# A nanobody interface on an HPt domain-containing protein

The starting design is a 126-residue nanobody set against the helices of an HPt domain-containing protein from unclassified Desulfobacteraceae. All structures and outcomes here come from computation, not from binding experiments.

Target sequence: MDHILDKQALMDMIDHNADLLKELIRLYLANLPKLMAQIKEGVLKKDGSMIEQPAHALKGMSYNISAQKIASAALTLEKTGRSNDLTQIQENYAVLEKEAQDLENVLNALLQSAG

Starting design: QVQLVESGGGLVQAGDSLRLSCAASGRPISNVDIGWFRQALGKEREFVAVIAGVDDDTYYTDSVKGRFTISRDNAKNTVYLQMNSLKPEDTAVYYCARGFFIVIAVTISKSLAIYWGQGTQVTVSS

Structure prediction before any mutation:
């Protein structure tokens, strides 16, 4: 898969420290559902400001672990929230939701193998 | 191997300004978050400001918003904290940190700091 998670870049940034890797993955996985829930609430209420801020945080958190695809999906939601033009919001959210599930699966697998 | 060196601290009067520098060596700072934290005597180290590695977005603790500005100069591999309108409660040792900081509703976790500087003392007299 072409950039769900750039594992090499991530490992290089943490100097191949397995304990730091595990902590970073656990923290990401602990926060991912919280950010997704905040975004979903904004989508349901059709409130761009409720979408923009958690989408921005998800984008930044995802770039930090070199997860480009979910970061790009989050950027799209951030821009949509900022403009408050929600005409494509259901499609944009569906892309983000798929990328979040894919990344979660990859991170869980990586956490298992880091053991 | 990353080394962070803070400078620019000192003794000033309330209302004064200071500019702290965090010079990094070993690796570029362009792809990770850099944060400033501070620790007053007898207290836990607390978040002050962070600049995001990818788009240079900035986040601040409430007590410094409008007074402090964090910035990055990638060519000099340095992050700055401009501190204006200083108050006695800003007195602390200021540390810069390189890490993976998560910004959720302006909450920043210090537990993901990878590297810390040695600290620089800022003392604001009334």
């Amino acid at each position: 898969m072409d950039h769900i998670l750039d594992k090499q870049a991530l490992m290089d940034m943490i100097d191949h420290n397995a304990d730091l890797l595990k902590e970073l993955i656990r923290l990401y996985l602990a926060n991912l559902p919280k950010l997704m829930a905040q975004i979903k609430e904004g989508v349901l209420k059709k409130d761009g400001s409720m979408i923009e801020q958690p989408a921005h945080a998800l984008k930044g958190m995802s770039y930090n672990i070199s997860a480009q695809k979910i970061a790009s999906a989050a950027l799209t939601l951030e821009k949509t929230g900022r403009s408050n033009d929600l005409t494509q919001i259901q499609e944009n959210y569906a892309v983000l939701e798929k990328e979040a599930q894919d990344l979660e699966n990859v991170l869980n697998a990586l956490l298992q193998s880091a053991g | 191997q990353v080394q962070l060196v803070e400078s620019g601290g000192g003794l000033v009067q309330a209302g004064d300004s200071l500019r702290l520098s965090c010079a990094a060596s070993g690796r570029p700072i362009s792809n990770v978050d850099i944060g400033w934290f501070r620790q007053a005597l007898g207290k836990e180290r607390e978040f002050v400001a962070v600049i995001a590695g990818v788009d240079d977005d900035t986040y601040y603790t409430d007590s410094v918003k409008g007074r402090f500005t964090i910035s990055r100069d990638n060519a000099k591999n340095t992050v700055y904290l401009q501190m204006n309108s200083l108050k006695p409660e800003d007195t602390a040792v200021y540390y810069c940190a390189r890490g993976f900081f998560i910004v959720i509703a302006v909450t920043i976790s210090k537990s993901l700091a990878i590297y810390w500087g040695q600290g620089t003392q800022v003392t604001v007299s009334s």

Numbering is sequential along each chain, with no antibody scheme. Target residues are labelled as such, and all others are the binder's.

CDR3 supplies most of the nonpolar contact. F100 lies against target M13, I14, L24 and N64, with I102, I104, L112 and I114 covering nearby helical surface. CDR2 faces target H56, K59 and Y63. R27 and Y115 hold target D15, and D33 hydrogen-bonds to target N64. Each round makes replacements in the template, meaning the best design so far.

## CDR3 and the target helices

Round 1 tries I104D, where the isoleucine rests on target N31. For predicted binding, the replacement is inconsequential, and the template stays. The aspartate only grazes target L35 and A57, and the pose shifts, with D55 trading its salt bridge to target K59 for a hydrogen bond to target H56. Gains and losses may cancel.

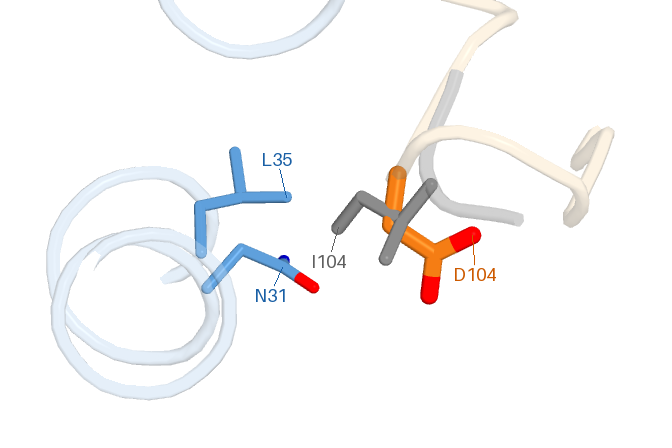
I104D near target N31 and L35, with the old side chain gray, the new one orange and target residues blue. The close-ups each come from a single predicted structure, whose polar contacts are dashed; the description keeps to bonds found in a majority of the models.

Round 2 tries I102L+I114K. I102 touches target L27 and M61, and I114 touches target L20. Our model suggests that the pair hardly affects recognition, and it is not kept. L102 has no lasting contact, while K114 still meets target L20, probably through its hydrocarbon stem. New packing by R27 and V54 may compensate.

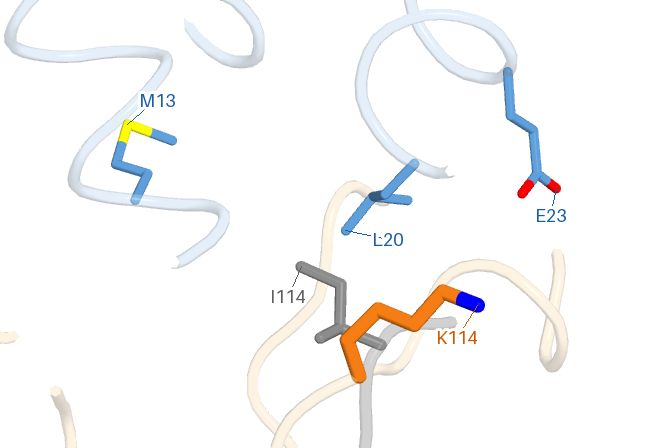
I114K beside target M13, L20 and E23.

Round 3 tries A105G, at a residue with no stable target contact. If you make this replacement, predicted binding stays put, as does the template. Glycine finds no partner either, suggesting that the methyl group contributes little.

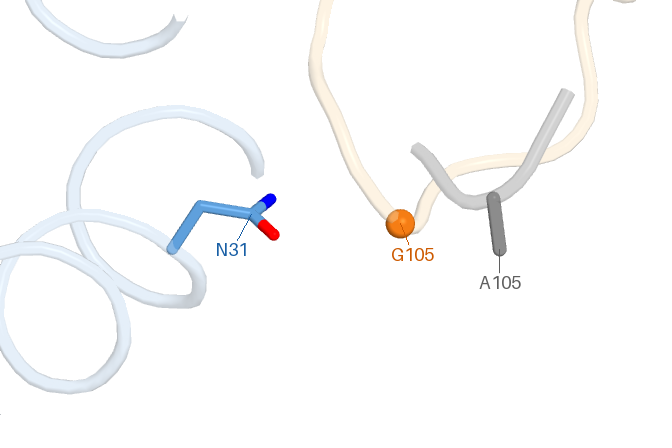
A105G near target N31, with the old binder laid onto the new pose.

Round 4 tries K110S, where the lysine has no regular partner on the target. It gives a modelled affinity that is conserved, and the template is unchanged. The serine is also unengaged, but the pose shifts and F100 leaves target M13 and I14 for target I65, perhaps an even exchange.

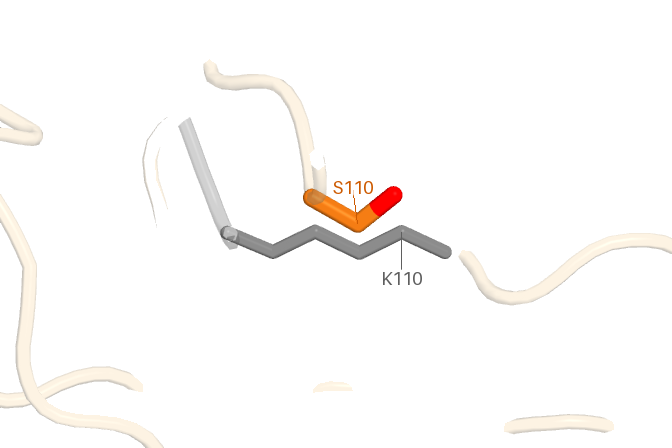
K110S, with no target residue close enough to draw.

Round 5 tries V54I+F100R. V54 leans on target Y63, and F100 sits among target M13, I14, L24 and N64. For this pair, predicted binding goes down, and it is dropped. No reliable pose emerges. A charge would plausibly suit that largely nonpolar patch poorly, but V54I may share the blame.

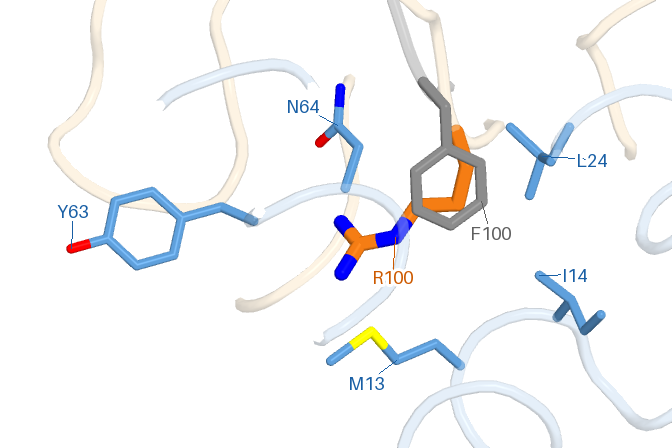
F100R with target M13, I14, L24, Y63 and N64.

Round 6 tries S111G, where the serine just brushes target E23. Versus the template, the variant is predicted to be about an equally good binder, and it is not adopted. Glycine skims target L27 instead, so the position seems peripheral.

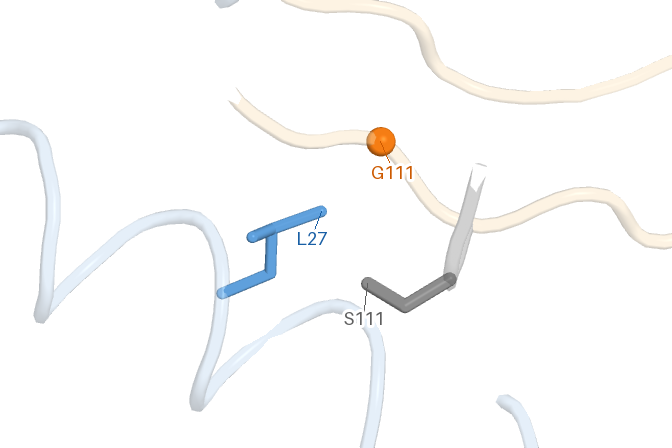
S111G near target L27, with the old binder laid onto the new pose.

## CDR2, CDR1 and the flanks of CDR3

Round 7 tries Y59T+I114Q. Y59 lies against target H56 and hydrogen-bonds to it, while I114 rests on target L20. For predicted binding, the pair is beneficial, and it enters the template. T59 gives up its contact, and V54 gains one with target K59. Q114 keeps target L20 and adds a hydrogen bond to the backbone of target M13. Glutamine's stem and amide tip seem suited to this mixed surface, though neither replacement is tested alone.

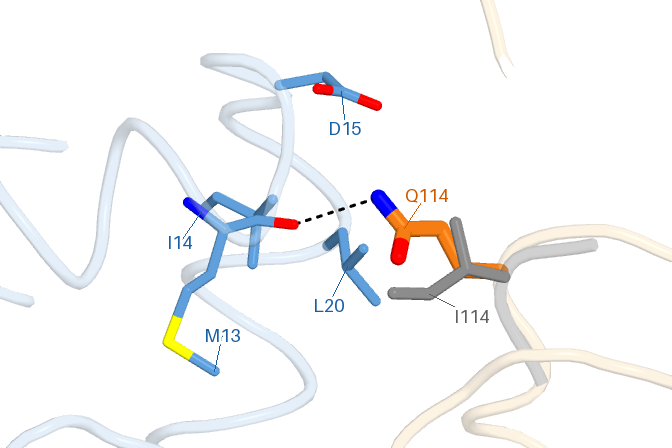
I114Q with target M13, I14, D15 and L20.

Round 8 tries D57S+F100L. D57 both touches and hydrogen-bonds to target H56, and F100 spans target M13, I14, L24 and N64. Our model suggests that recognition is essentially unaffected, so the template stands. S57 keeps the hydrogen bond, while the smaller L100 reaches only target L24 and N64. New hydrogen bonds, from the F101 backbone to target N64 and from S111 to target E23, may offset the lost packing.

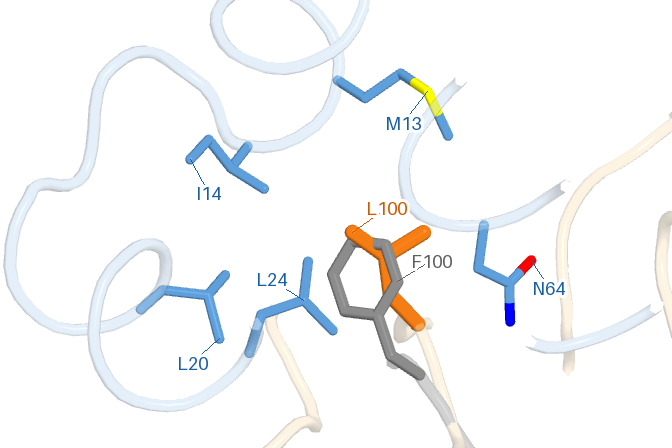
F100L with target M13, I14, L20, L24 and N64.

Round 9 tries A105G+V106N+K110S, at residues that all lack steady contact with the target. If you make these together, predicted binding goes up, and all three carry forward. S110 now lies against target L27, G105 grazes target Q53, and N106 stays free. A105G and K110S were each neutral on the earlier template, so the gain may reflect V106N or the combination, possibly through loop shape.

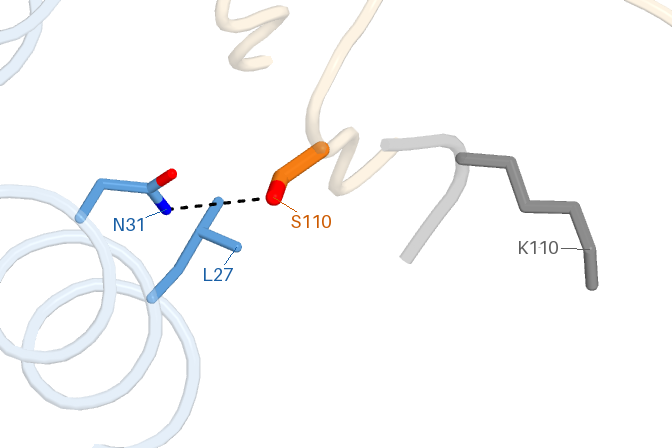
K110S near target L27 and N31, with the old binder laid onto the new pose.

Round 10 tries N31Q+F100L+S109G. Binder N31 rests on target Y63, F100 covers target M13, I14, L24 and N64, and S109 brushes target N31. The set gives a computed affinity that is compromised, and it is discarded. Q31 leaves target Y63 and only skims target N64, while G109 has no partner. L100 exchanges target M13 and I14 for target L27 and M61. Since leucine was tolerated in round 8, the lost tyrosine contact or a looser loop may matter here.

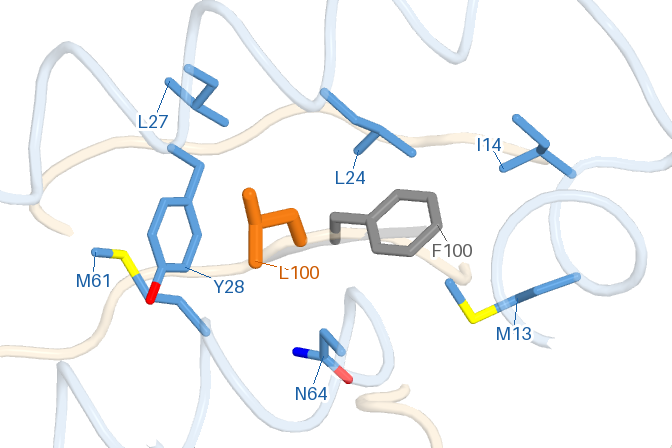
F100L with target M13, I14, L24, L27, Y28, M61 and N64.

Round 11 tries A113I, where the alanine makes no persistent target contact. Predicted binding goes up, and the variant becomes the template. The isoleucine makes no such contact either, and S110 loosens from target L27, so the contacts do not explain the gain.

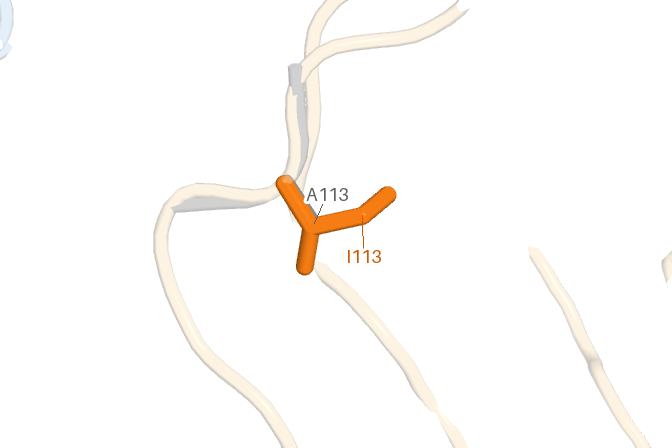
A113I, with no target residue close enough to draw.

## The first half of CDR3 and its surroundings

Round 12 tries R98G+F100G. R98 just reaches target M13, and F100 now sits on target I14, L24 and N64. Versus the template, the variant is predicted to be by far the weaker binder, and it is rejected. The model settles on no dependable pose. Two glycines probably both remove packing and slacken the loop.

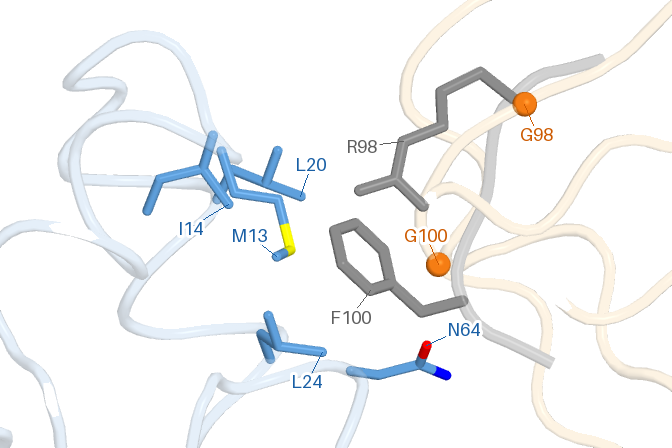
R98G+F100G laid onto the earlier design's pose, with target M13, I14, L20, L24 and N64.

Round 13 tries F100V+L112W+Q114K. F100 occupies the same patch, L112 lies along target L20, E23 and L24, and Q114 links target M13 and L20. For predicted binding, the set is very harmful, and it is not kept. V100 loses target I14, W112 loses target L24, and K114 loses target L20. W112 gains a hydrogen bond to target E23 and K114 a salt bridge to target D15, but these apparently cannot repay the lost nonpolar contact.

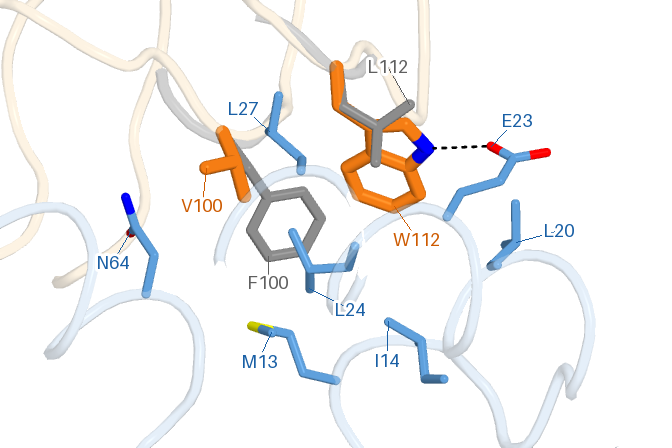
F100V+L112W with target M13, I14, L20, E23, L24, L27 and N64.

Round 14 tries F100S+I104R. F100 contacts target I14, L24 and N64, while I104 lightly touches target L35 and A57. Our model suggests that the pair greatly hinders recognition, and the template stays. S100 has only a hydrogen bond to target N64, and R104 grazes target L35 and Q38. The pose shifts, and Q114 loses its bond to target M13. Serine is probably too small and polar here, though the arginine may contribute.

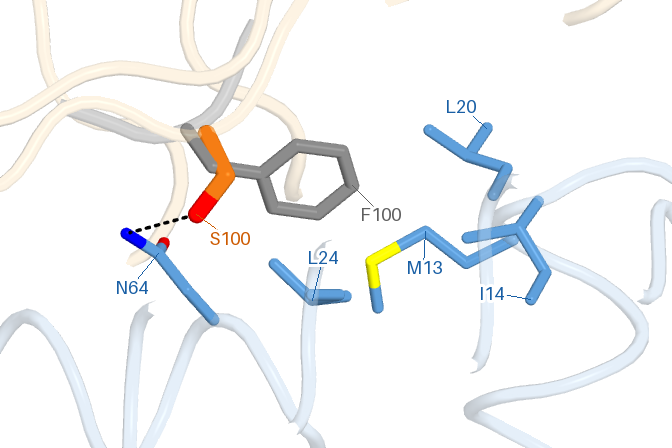
F100S with target M13, I14, L20, L24 and N64.

Round 15 tries V54I+I104G+S110E. V54 sits against target K59 and Y63, I104 skims target L35 and A57, and S110 skims target L27 and N31. If you make these replacements, predicted binding goes down sharply, so none is retained. I54 keeps only target Y63, and G104 and E110 are disengaged. Binder N31 loses target Y63, and D33 its bond to target N64. The bulkier isoleucine might disturb CDR1, but its effect is not isolated.

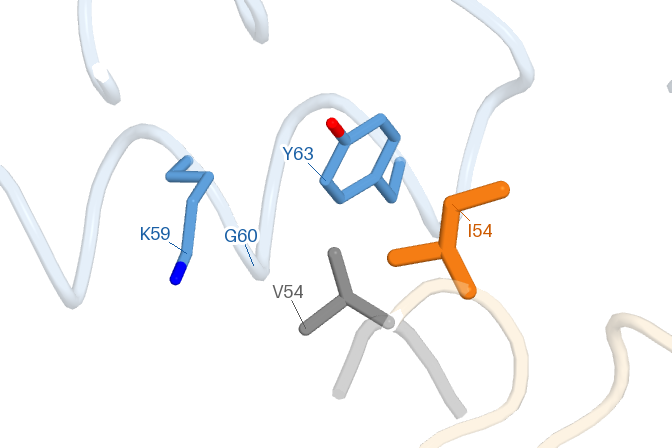
V54I with target K59, G60 and Y63.

Round 16 tries R98W+I102K. R98 brushes target M13, and I102 nestles among target L27, N31 and M61. The pair gives an expected affinity that is severely compromised, and it is set aside. W98 has no stable partner, and K102 hardly reaches target M61 and N64. The pose shifts, parting binder N31 from target Y63. Lysine's charge probably fits this greasy surface badly, although the tryptophan could also distort the loop.

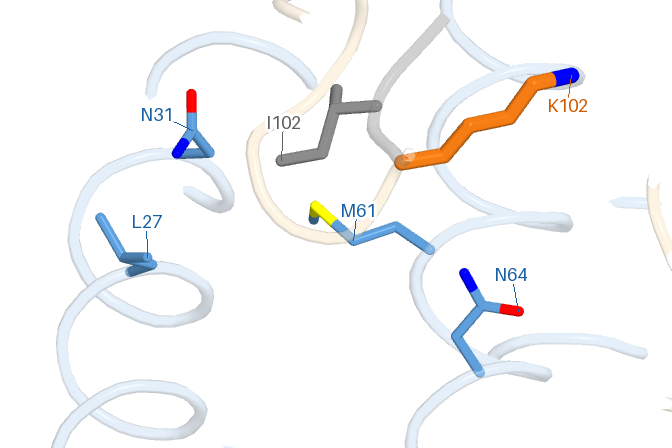
I102K with target L27, N31, M61 and N64.

## The whole interface

The best design is the round 11 template, which carries Y59T+A105G+V106N+K110S+A113I+I114Q. It is predicted to bind far better than the start, with a confidently modelled interface.

Final design: QVQLVESGGGLVQAGDSLRLSCAASGRPISNVDIGWFRQALGKEREFVAVIAGVDDDTTYTDSVKGRFTISRDNAKNTVYLQMNSLKPEDTAVYYCARGFFIVIGNTISSSLIQYWGQGTQVTVSS

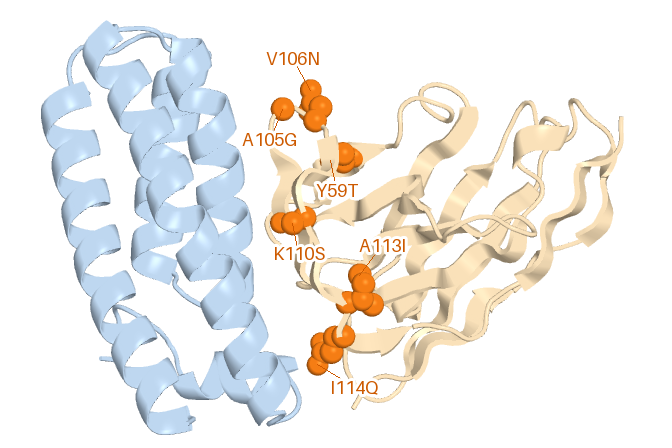
The final complex, with the target pale blue, the binder pale orange and side chains that differ from the start as orange spheres.

The predictions favor a nonpolar core: F100 on target I14 and L24, I102 on target L27 and M61, and L112 on target L20 and L24. Leucine is tolerated at 100 or 102 in some combinations, without gain. V54 adds compact packing on target K59 and Y63.

Around that core, they favor polar partners: R27 and Y115 for target D15, Q114 for the backbone of target M13, binder N31 for target Y63, and aspartates at 33, 55 and 57 for target N64, K59 and H56 respectively. They also favor I113 and the G105, N106 and S110 combination, despite little direct contact.

The replacements to avoid, all judged from combined changes, are small or charged residues at 100, lysine at 102, isoleucine at 54, removal of R98, and trades of core packing for extra polar bonds.